Biochemist: The target is a PriCT-2 domain-containing protein from Paenibacillaceae, with this sequence: MRSLWKHRFDIVALLAYIDPAYLTYQEWLNVGMALKYEGYTASDWDEWSKRDMARYHPGECFKKWTTFEGTGGKPITGATITQMAKDNGWLPRSGTEDRELGLGR

The starting minibinder is: QDREERRRAAISKIIRFFFRMLGERGILPQLPPSEIPRIRALMHAEARRLLERNPELVSRFLRDVSAAAYDAARQAFERFLRKLERALQ

Here is the predicted structure of the unmutated complex.
């Protein structure tokens, strides 16, 4: 029996490897867009964004979230968050985080 | 382009290079996941120091990494490694 709850929790767990204080503005927006694409909430993005105490402003995430319309070319997906976590020291464990990337792997 | 944003982007590339080097040396899999945030903070300190002493490298990291930028990043990585090795003793 499969639990979708665990998959959502795993993506948020990857945010622990990504410190928003060290991101550019565009990288920060990309995290928000990826979370929205994967069905997370503006609160998830806002809670993580609070780690950047120098730039965090209450309400900004919620306002920006409404502008993520999904128009244009290729969407920014959870794969963006996965890659950012890898670039910051996360090692995928065999057989868990790889299935979304691993068809033919 | 905002000077702070350019600096953040350059640091991100240096950190990515540092973690890649740790992976290539087989060190990264040996590190407890709980230590990664502290290790990342040490990497950031070294990357910041590199760019403060060599502000011209910011643009070189942002466009295409030149041979000089790679040499500077490698030297900073070796200083970071010595700090990491002392911390592990």
């Amino acid at each position: 029996m499969r639990s979708l709850w665990k998959h959502r929790f795993d993506i948020v767990a990857l945010l622990a490897y990504i410190d928003p204080a060290y991101l550019t503005y565009q990288e920060w927006l990309n995290v928000g867009m990826a979370l929205k694409y994967e069905g997370y909430t503006a609160s998830d993005w806002d809670e993580w964004s609070k780690r950047d105490m120098a730039r965090y402003h209450p309400g900004e995430c919620f306002k920006k979230w409404t502008t993520f319309e999904g128009t244009g070319g290729k969407p920014i997906t959870g794969a963006t968050i996965t890659q950012m976590a890898k670039d910051n020291g996360w090692l995928p464990r065999s057989g868990t985080e790889d299935r979304e990337l691993g068809l033919g792997r | 382009q905002d000077r702070e944003e350019r600096r953040r982007a350059a640091i991100s590339k240096i950190i990515r290079f540092f973690f890649r080097m740790l992976g290539e040396r087989g060190i990264l899999p040996q590190l407890p996941p709980s230590e990664i945030p502290r290790i990342r903070a040490l990497m950031h300190a070294e990357a910041r120091r590199l760019l403060e002493r060599n502000p011209e490298l910011v643009s070189r990291f942002l466009r295409d990494v030149s041979a000089a930028a790679y040499d500077a990043a490698r030297q900073a990585f070796e200083r970071f490694l010595r700090k990491l090795e002392r911390a592990l003793q």

Structural biologist: All the structures and binding effects we discuss are computed predictions, not measurements.

Biochemist: What comes of changing the binder's leucine 28 to isoleucine?

Structural biologist: Predicted affinity decreases sharply. In the parent, our best design so far, Leu28 sits in a loop and rests against the target's Leu91. With isoleucine, the complex cannot be modelled reliably. Both residues are hydrophobic, so branching closer to the backbone may be what spoils the fit.

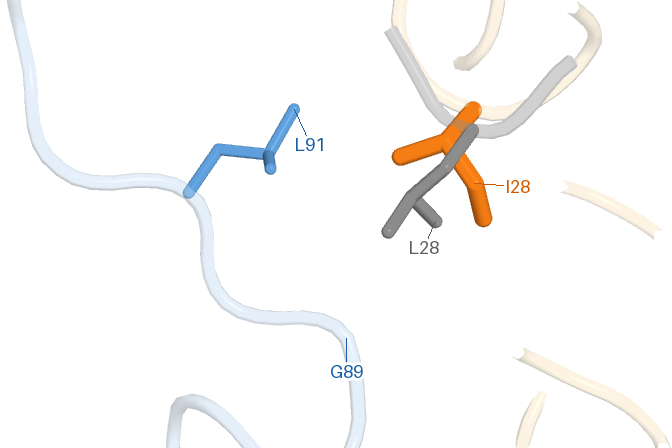
Leucine 28 to isoleucine near the target's Gly89 and Leu91, with the old side chain gray, the new one orange and target residues blue. In every panel, a dashed line is a polar contact in that particular model; some don't hold up in repeat predictions, and the text doesn't count them.

Biochemist: And its neighbor, proline 29 to phenylalanine?

Structural biologist: That design is a poorer predicted binder. Pro29 also touches the target's Leu91, and the variant has no dependable placement. Proline restricts the backbone, so it may shape the loop in a way phenylalanine cannot.

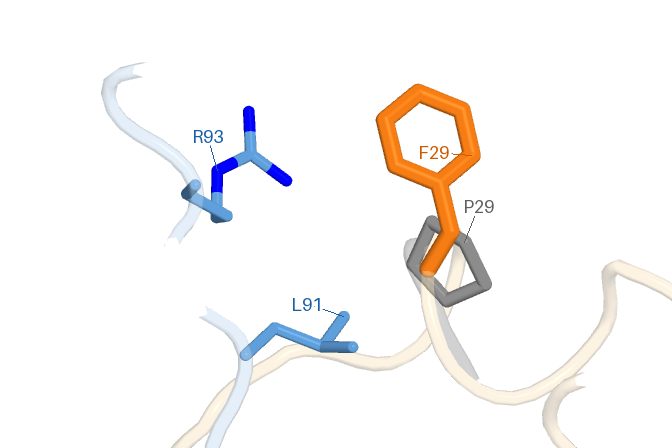
Proline 29 to phenylalanine, with the target's Leu91 and Arg93.

Biochemist: In the first helix, what about arginine 8 to tryptophan?

Structural biologist: It is far inferior by the score. Arg8 lies against the target's Arg55, two positive charges close together. Tryptophan removes that repulsion, yet leaves the binding arrangement uncertain. Perhaps its rigid rings cannot fit where a flexible chain does.

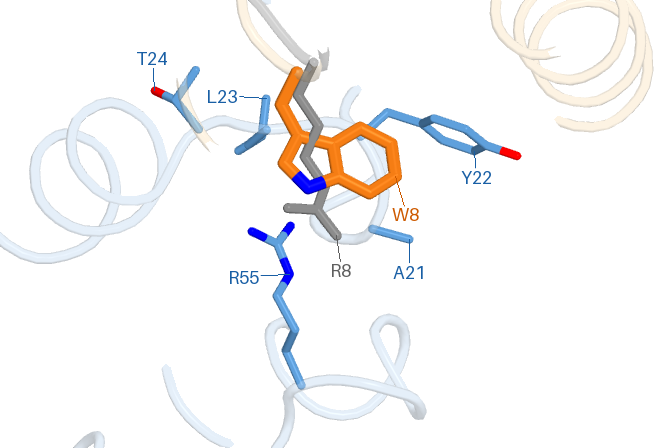
Arginine 8 to tryptophan, with the target's Tyr22, Thr24 and Arg55.

Biochemist: How does arginine 40 to serine fare, in the second helix?

Structural biologist: Predicted affinity decreases greatly. Arg40 leans on the target's Tyr17 and hydrogen-bonds to the backbone of both Tyr17 and Asn88. No trustworthy complex emerges with serine, which is probably too short to reach those partners.

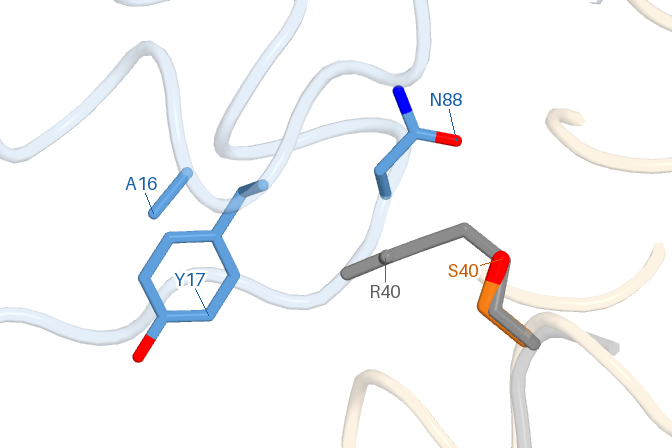
Arginine 40 to serine, with the target's Tyr17 and Asn88.

Biochemist: One turn along, what does histidine 44 to arginine do?

Structural biologist: It gives a better predicted binder and becomes the parent. His44 touches the target's Tyr22. Arginine keeps that contact and adds a salt bridge to the target's Asp19, as suits a longer, positively charged side chain.

The binder's Arg8, Ile11 and Arg48 now also meet Tyr22, the last through a hydrogen bond. Meanwhile its Glu5 stops nestling against the target's Thr24 and Tyr25, and Arg8 no longer lies against Arg55. The gain may reflect this rearrangement as well as the new charge pair.

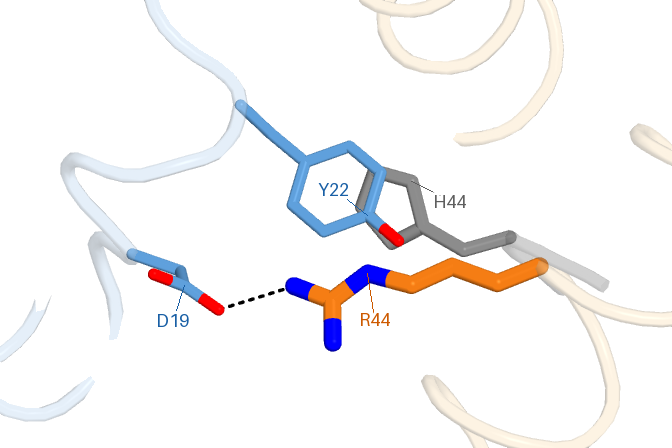
Histidine 44 to arginine, with the target's Asp19 and Tyr22.

Biochemist: What about arginine 16 to lysine, in the first helix?

Structural biologist: This design is superior by the score, so Lys16 is carried forward alongside Arg44. Both arginine and lysine lie against the target's Asp87 and form a salt bridge with it. The contacts do not explain the improvement.

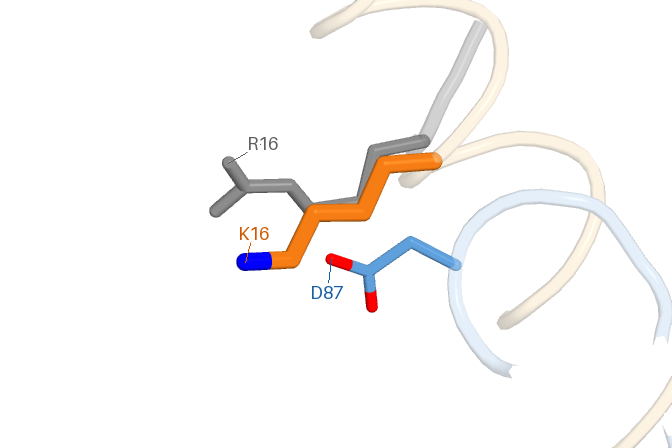
Arginine 16 to lysine, with the target's Asp87.

Biochemist: And isoleucine 36 to histidine, in the second helix?

Structural biologist: Predicted affinity decreases substantially. Ile36 rests on the target's Tyr17. Histidine retains that contact and adds a hydrogen bond to it, while the binder's Leu28 gains contact with the target's Gly89. I infer that the hydrogen bond does not repay the cost of putting a polar ring where a hydrophobic group sits.

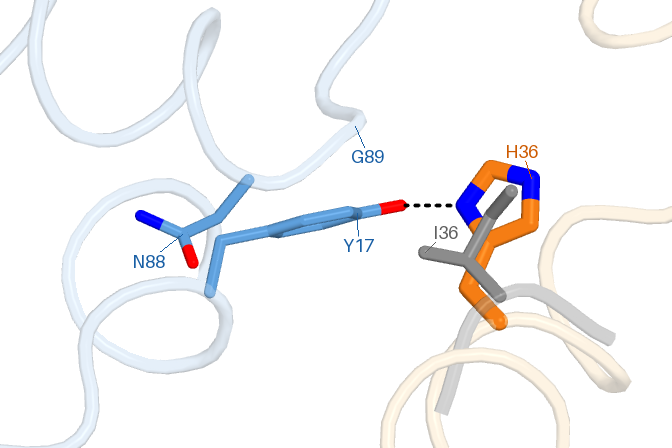
Isoleucine 36 to histidine, with the target's Tyr17, Asn88 and Gly89.

Biochemist: What happens with arginine 40 to phenylalanine?

Structural biologist: It is a much poorer predicted binder. In this parent, Arg40 touches the target's Tyr17 and hydrogen-bonds to the backbone of Asn88. The variant cannot be placed with any certainty. Phenylalanine offers bulk but no side-chain hydrogen bond, which suggests that size alone is insufficient here.

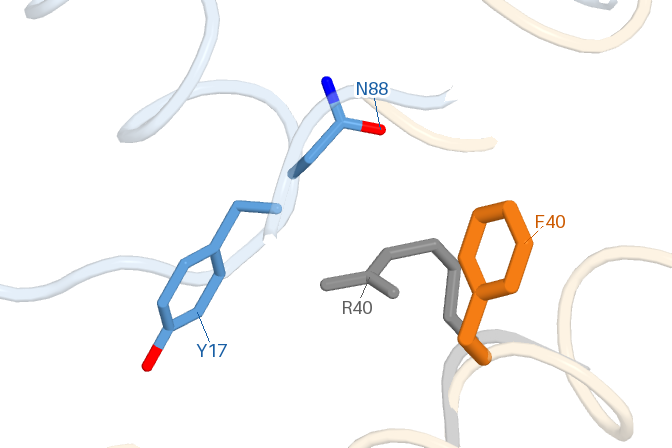
Arginine 40 to phenylalanine, laid onto the parent's pose, with the target's Tyr17 and Asn88.

Biochemist: How about arginine 44 to valine?

Structural biologist: By the score, it is markedly inferior. Valine still touches the target's Tyr22 but loses the salt bridge to Asp19. The binder's Arg40 pairs with Asp19 instead and gives up its bond to the target's Asn88 backbone. New contacts, from the binder's Ser12 to the Tyr22 backbone and from Leu28 to Gly89, do not compensate. Two arginines seem to be needed to serve both Asp19 and Asn88.

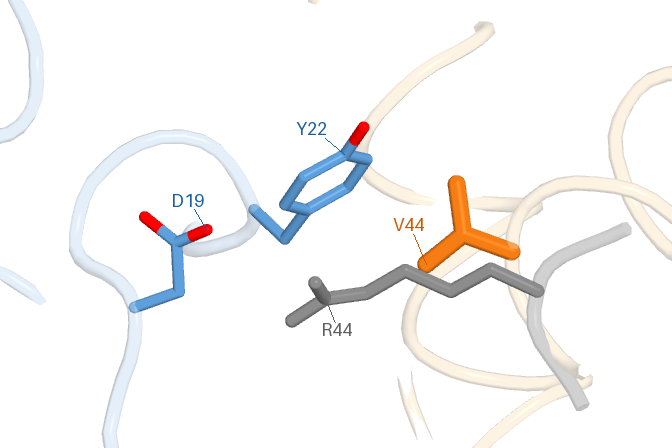
Arginine 44 to valine, with the target's Asp19 and Tyr22.

Biochemist: Back in the loop, what does leucine 28 to phenylalanine give?

Structural biologist: A steep decrease in predicted affinity. Leu28 lies against the target's Leu91, whereas phenylalanine yields no reliable complex. Taken with isoleucine, this suggests that leucine's shape matters beyond its hydrophobicity.

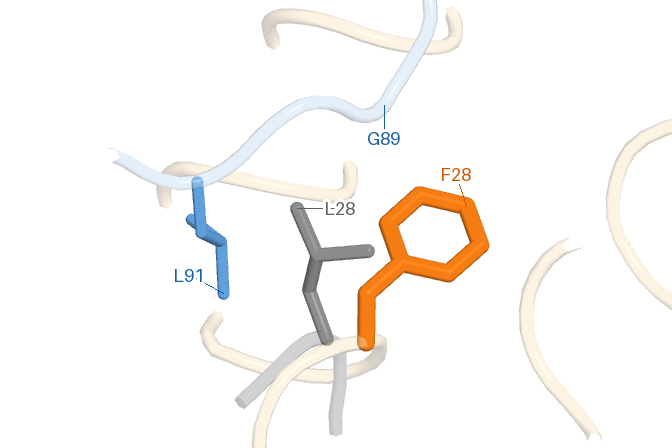
Leucine 28 to phenylalanine, laid onto the parent's pose, with the target's Gly89 and Leu91.

Biochemist: And alanine 9 to leucine, in the first helix?

Structural biologist: The design is inferior by the score. Ala9 only grazes the target's Tyr22 and Thr24, while leucine makes fuller contact with Thr24. That contact does not account for the loss, though extra bulk might hinder the helix's approach.

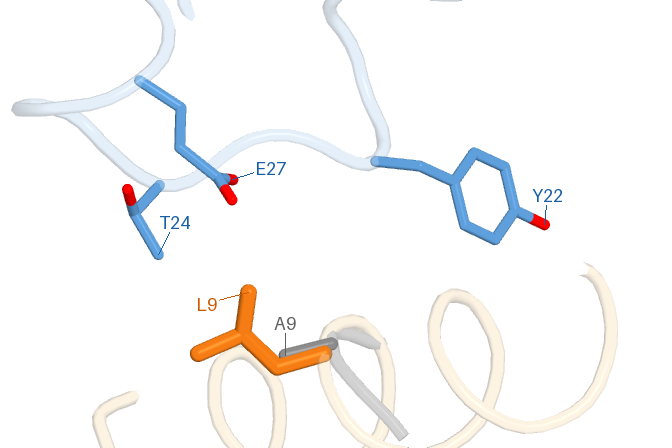
Alanine 9 to leucine, with the target's Tyr22, Thr24 and Glu27.

Biochemist: In the same helix, what about serine 12 to glycine?

Structural biologist: Predicted affinity increases greatly, and this design becomes the parent. Serine and glycine both merely brush the target's Tyr22, so the differences lie elsewhere. The binder's Ala9 now settles against the target's Thr24 and its Lys13 forms a salt bridge with the target's Glu27, although Arg48 loses its hydrogen bond to Tyr22. Glycine usually destabilizes a helix, but here removing the side chain may let the helix sit closer.

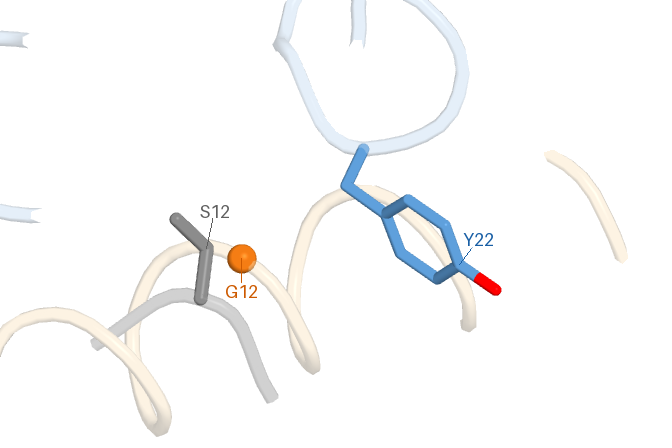
Serine 12 to glycine, with the target's Tyr22.

Biochemist: With Gly12 in place, how does arginine 40 to phenylalanine fare?

Structural biologist: Again it is a far poorer predicted binder, and its position on the target is unresolved. Arg40's one steady contact in this parent is the hydrogen bond to the target's Asn88 backbone, which strengthens the inference that this bond matters.

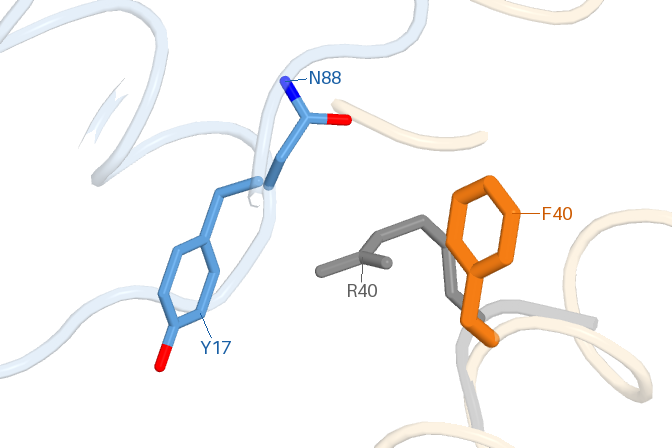
Arginine 40 to phenylalanine, laid onto the Gly12 parent's pose, with the target's Tyr17 and Asn88.

Biochemist: And isoleucine 36 to histidine on this parent?

Structural biologist: Predicted affinity decreases, though less drastically than before. Ile36 now touches both Tyr17 and Gly89 of the target. Histidine again meets Tyr17 and hydrogen-bonds to it, but misses Gly89. Both comparisons point to a preference for a nonpolar side chain.

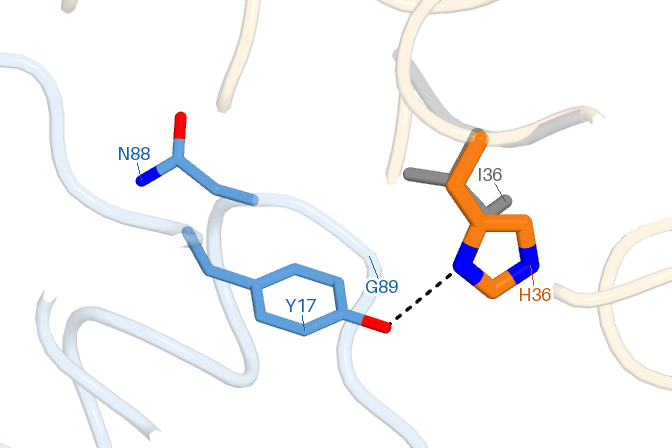
Isoleucine 36 to histidine in the Gly12 parent, with the target's Tyr17, Asn88 and Gly89.

Biochemist: What does glutamate 5 to aspartate do, early in the first helix?

Structural biologist: It is about level by the score, so the parent stays. Glu5 forms a salt bridge with the target's Arg55. The shorter aspartate still touches Arg55 but loses the bridge, and the binder's Ile36 loses contact with the target's Gly89. Neither interaction appears essential.

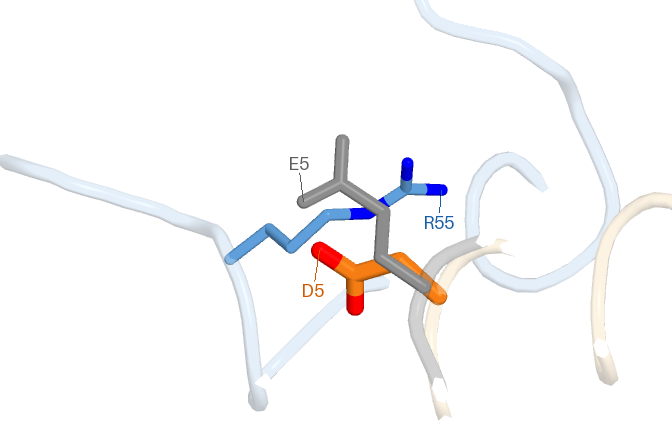
Glutamate 5 to aspartate, with the target's Arg55.

Biochemist: How about alanine 9 to aspartate?

Structural biologist: That makes a poorer predicted binder. Aspartate keeps alanine's contact with the target's Thr24 and even adds a salt bridge to the target's Arg55. Since leucine also scores below alanine, the likeliest reading is that this position has little room, whatever contacts a larger residue offers.

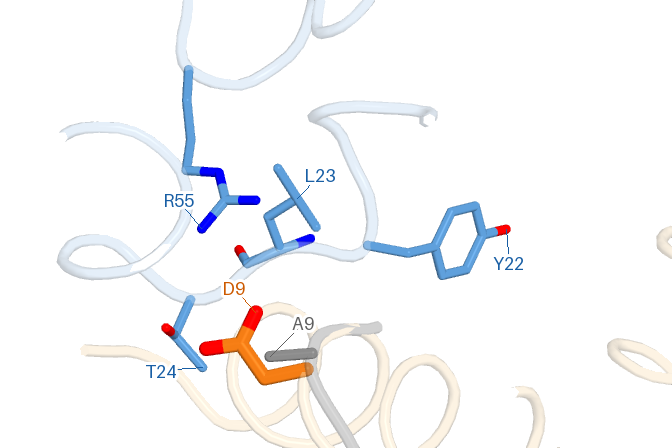
Alanine 9 to aspartate, with the target's Tyr22, Thr24 and Arg55.

Biochemist: And aspartate 2 to asparagine, at the start of that helix?

Structural biologist: Predicted affinity is essentially unchanged, and the parent keeps Asp2. Neither residue makes lasting contact with the target, which is presumably why removing the charge matters little.

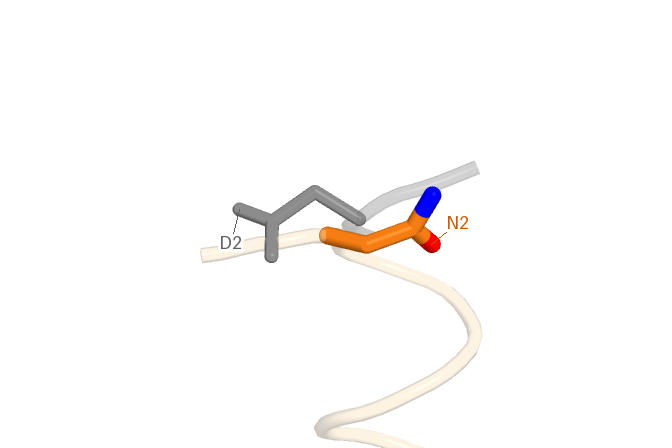
Aspartate 2 to asparagine, with no target residue close enough to be drawn.

Biochemist: What comes of lysine 16 to histidine?

Structural biologist: The result is inferior by the score. Histidine still touches the target's Asp87 but loses lysine's salt bridge. Being shorter and mostly uncharged at neutral pH, it is probably a less suitable partner for that acid.

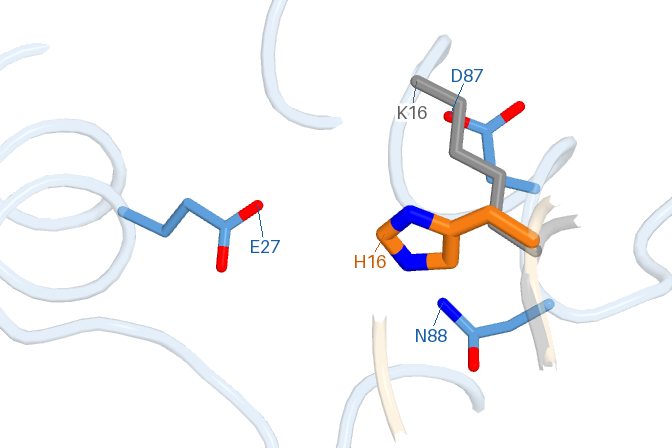
Lysine 16 to histidine, with the target's Glu27, Asp87 and Asn88.

Biochemist: Which design is best overall?

Structural biologist: The one combining histidine 44 to arginine, arginine 16 to lysine and serine 12 to glycine. It is a far better predicted binder than the starting design, and its interface is modelled with confidence. Its sequence is: QDREERRRAAIGKIIKFFFRMLGERGILPQLPPSEIPRIRALMRAEARRLLERNPELVSRFLRDVSAAAYDAARQAFERFLRKLERALQ

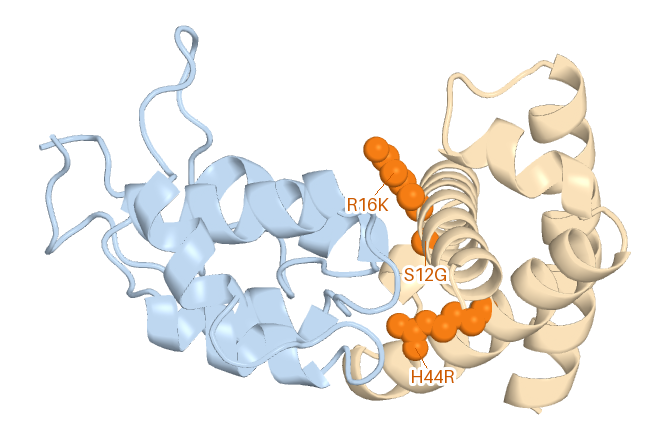
The whole final complex, with the target pale blue, the binder pale orange and the side chains that differ from the start as orange spheres.

Biochemist: So what does this target want from a binder?

Structural biologist: The predictions favor positive side chains facing its acids: binder Arg44 at Asp19, Lys16 at Asp87 and, though never varied, Lys13 at Glu27. They also favor Arg40, which reaches the target's Asn88 backbone.

Nonpolar contacts seem to depend on shape, with binder Leu28 and Pro29 against the target's Leu91, and Ile36 against its Tyr17. The binder's Arg8, Ile11 and Arg44 gather around the target's Tyr22, and nearby the predictions favor very small residues, Ala9 and Gly12. Binder positions 2 and 5 tolerate conservative substitutions.

They argue against enlarging binder position 9, placing aromatic rings at 8, 28, 29 or 40, putting isoleucine at 28 or histidine at 36, and giving up the long, positive side chains at 16, 40 and 44. An added hydrogen bond or salt bridge does not ensure higher predicted affinity unless the side chain also suits its surroundings.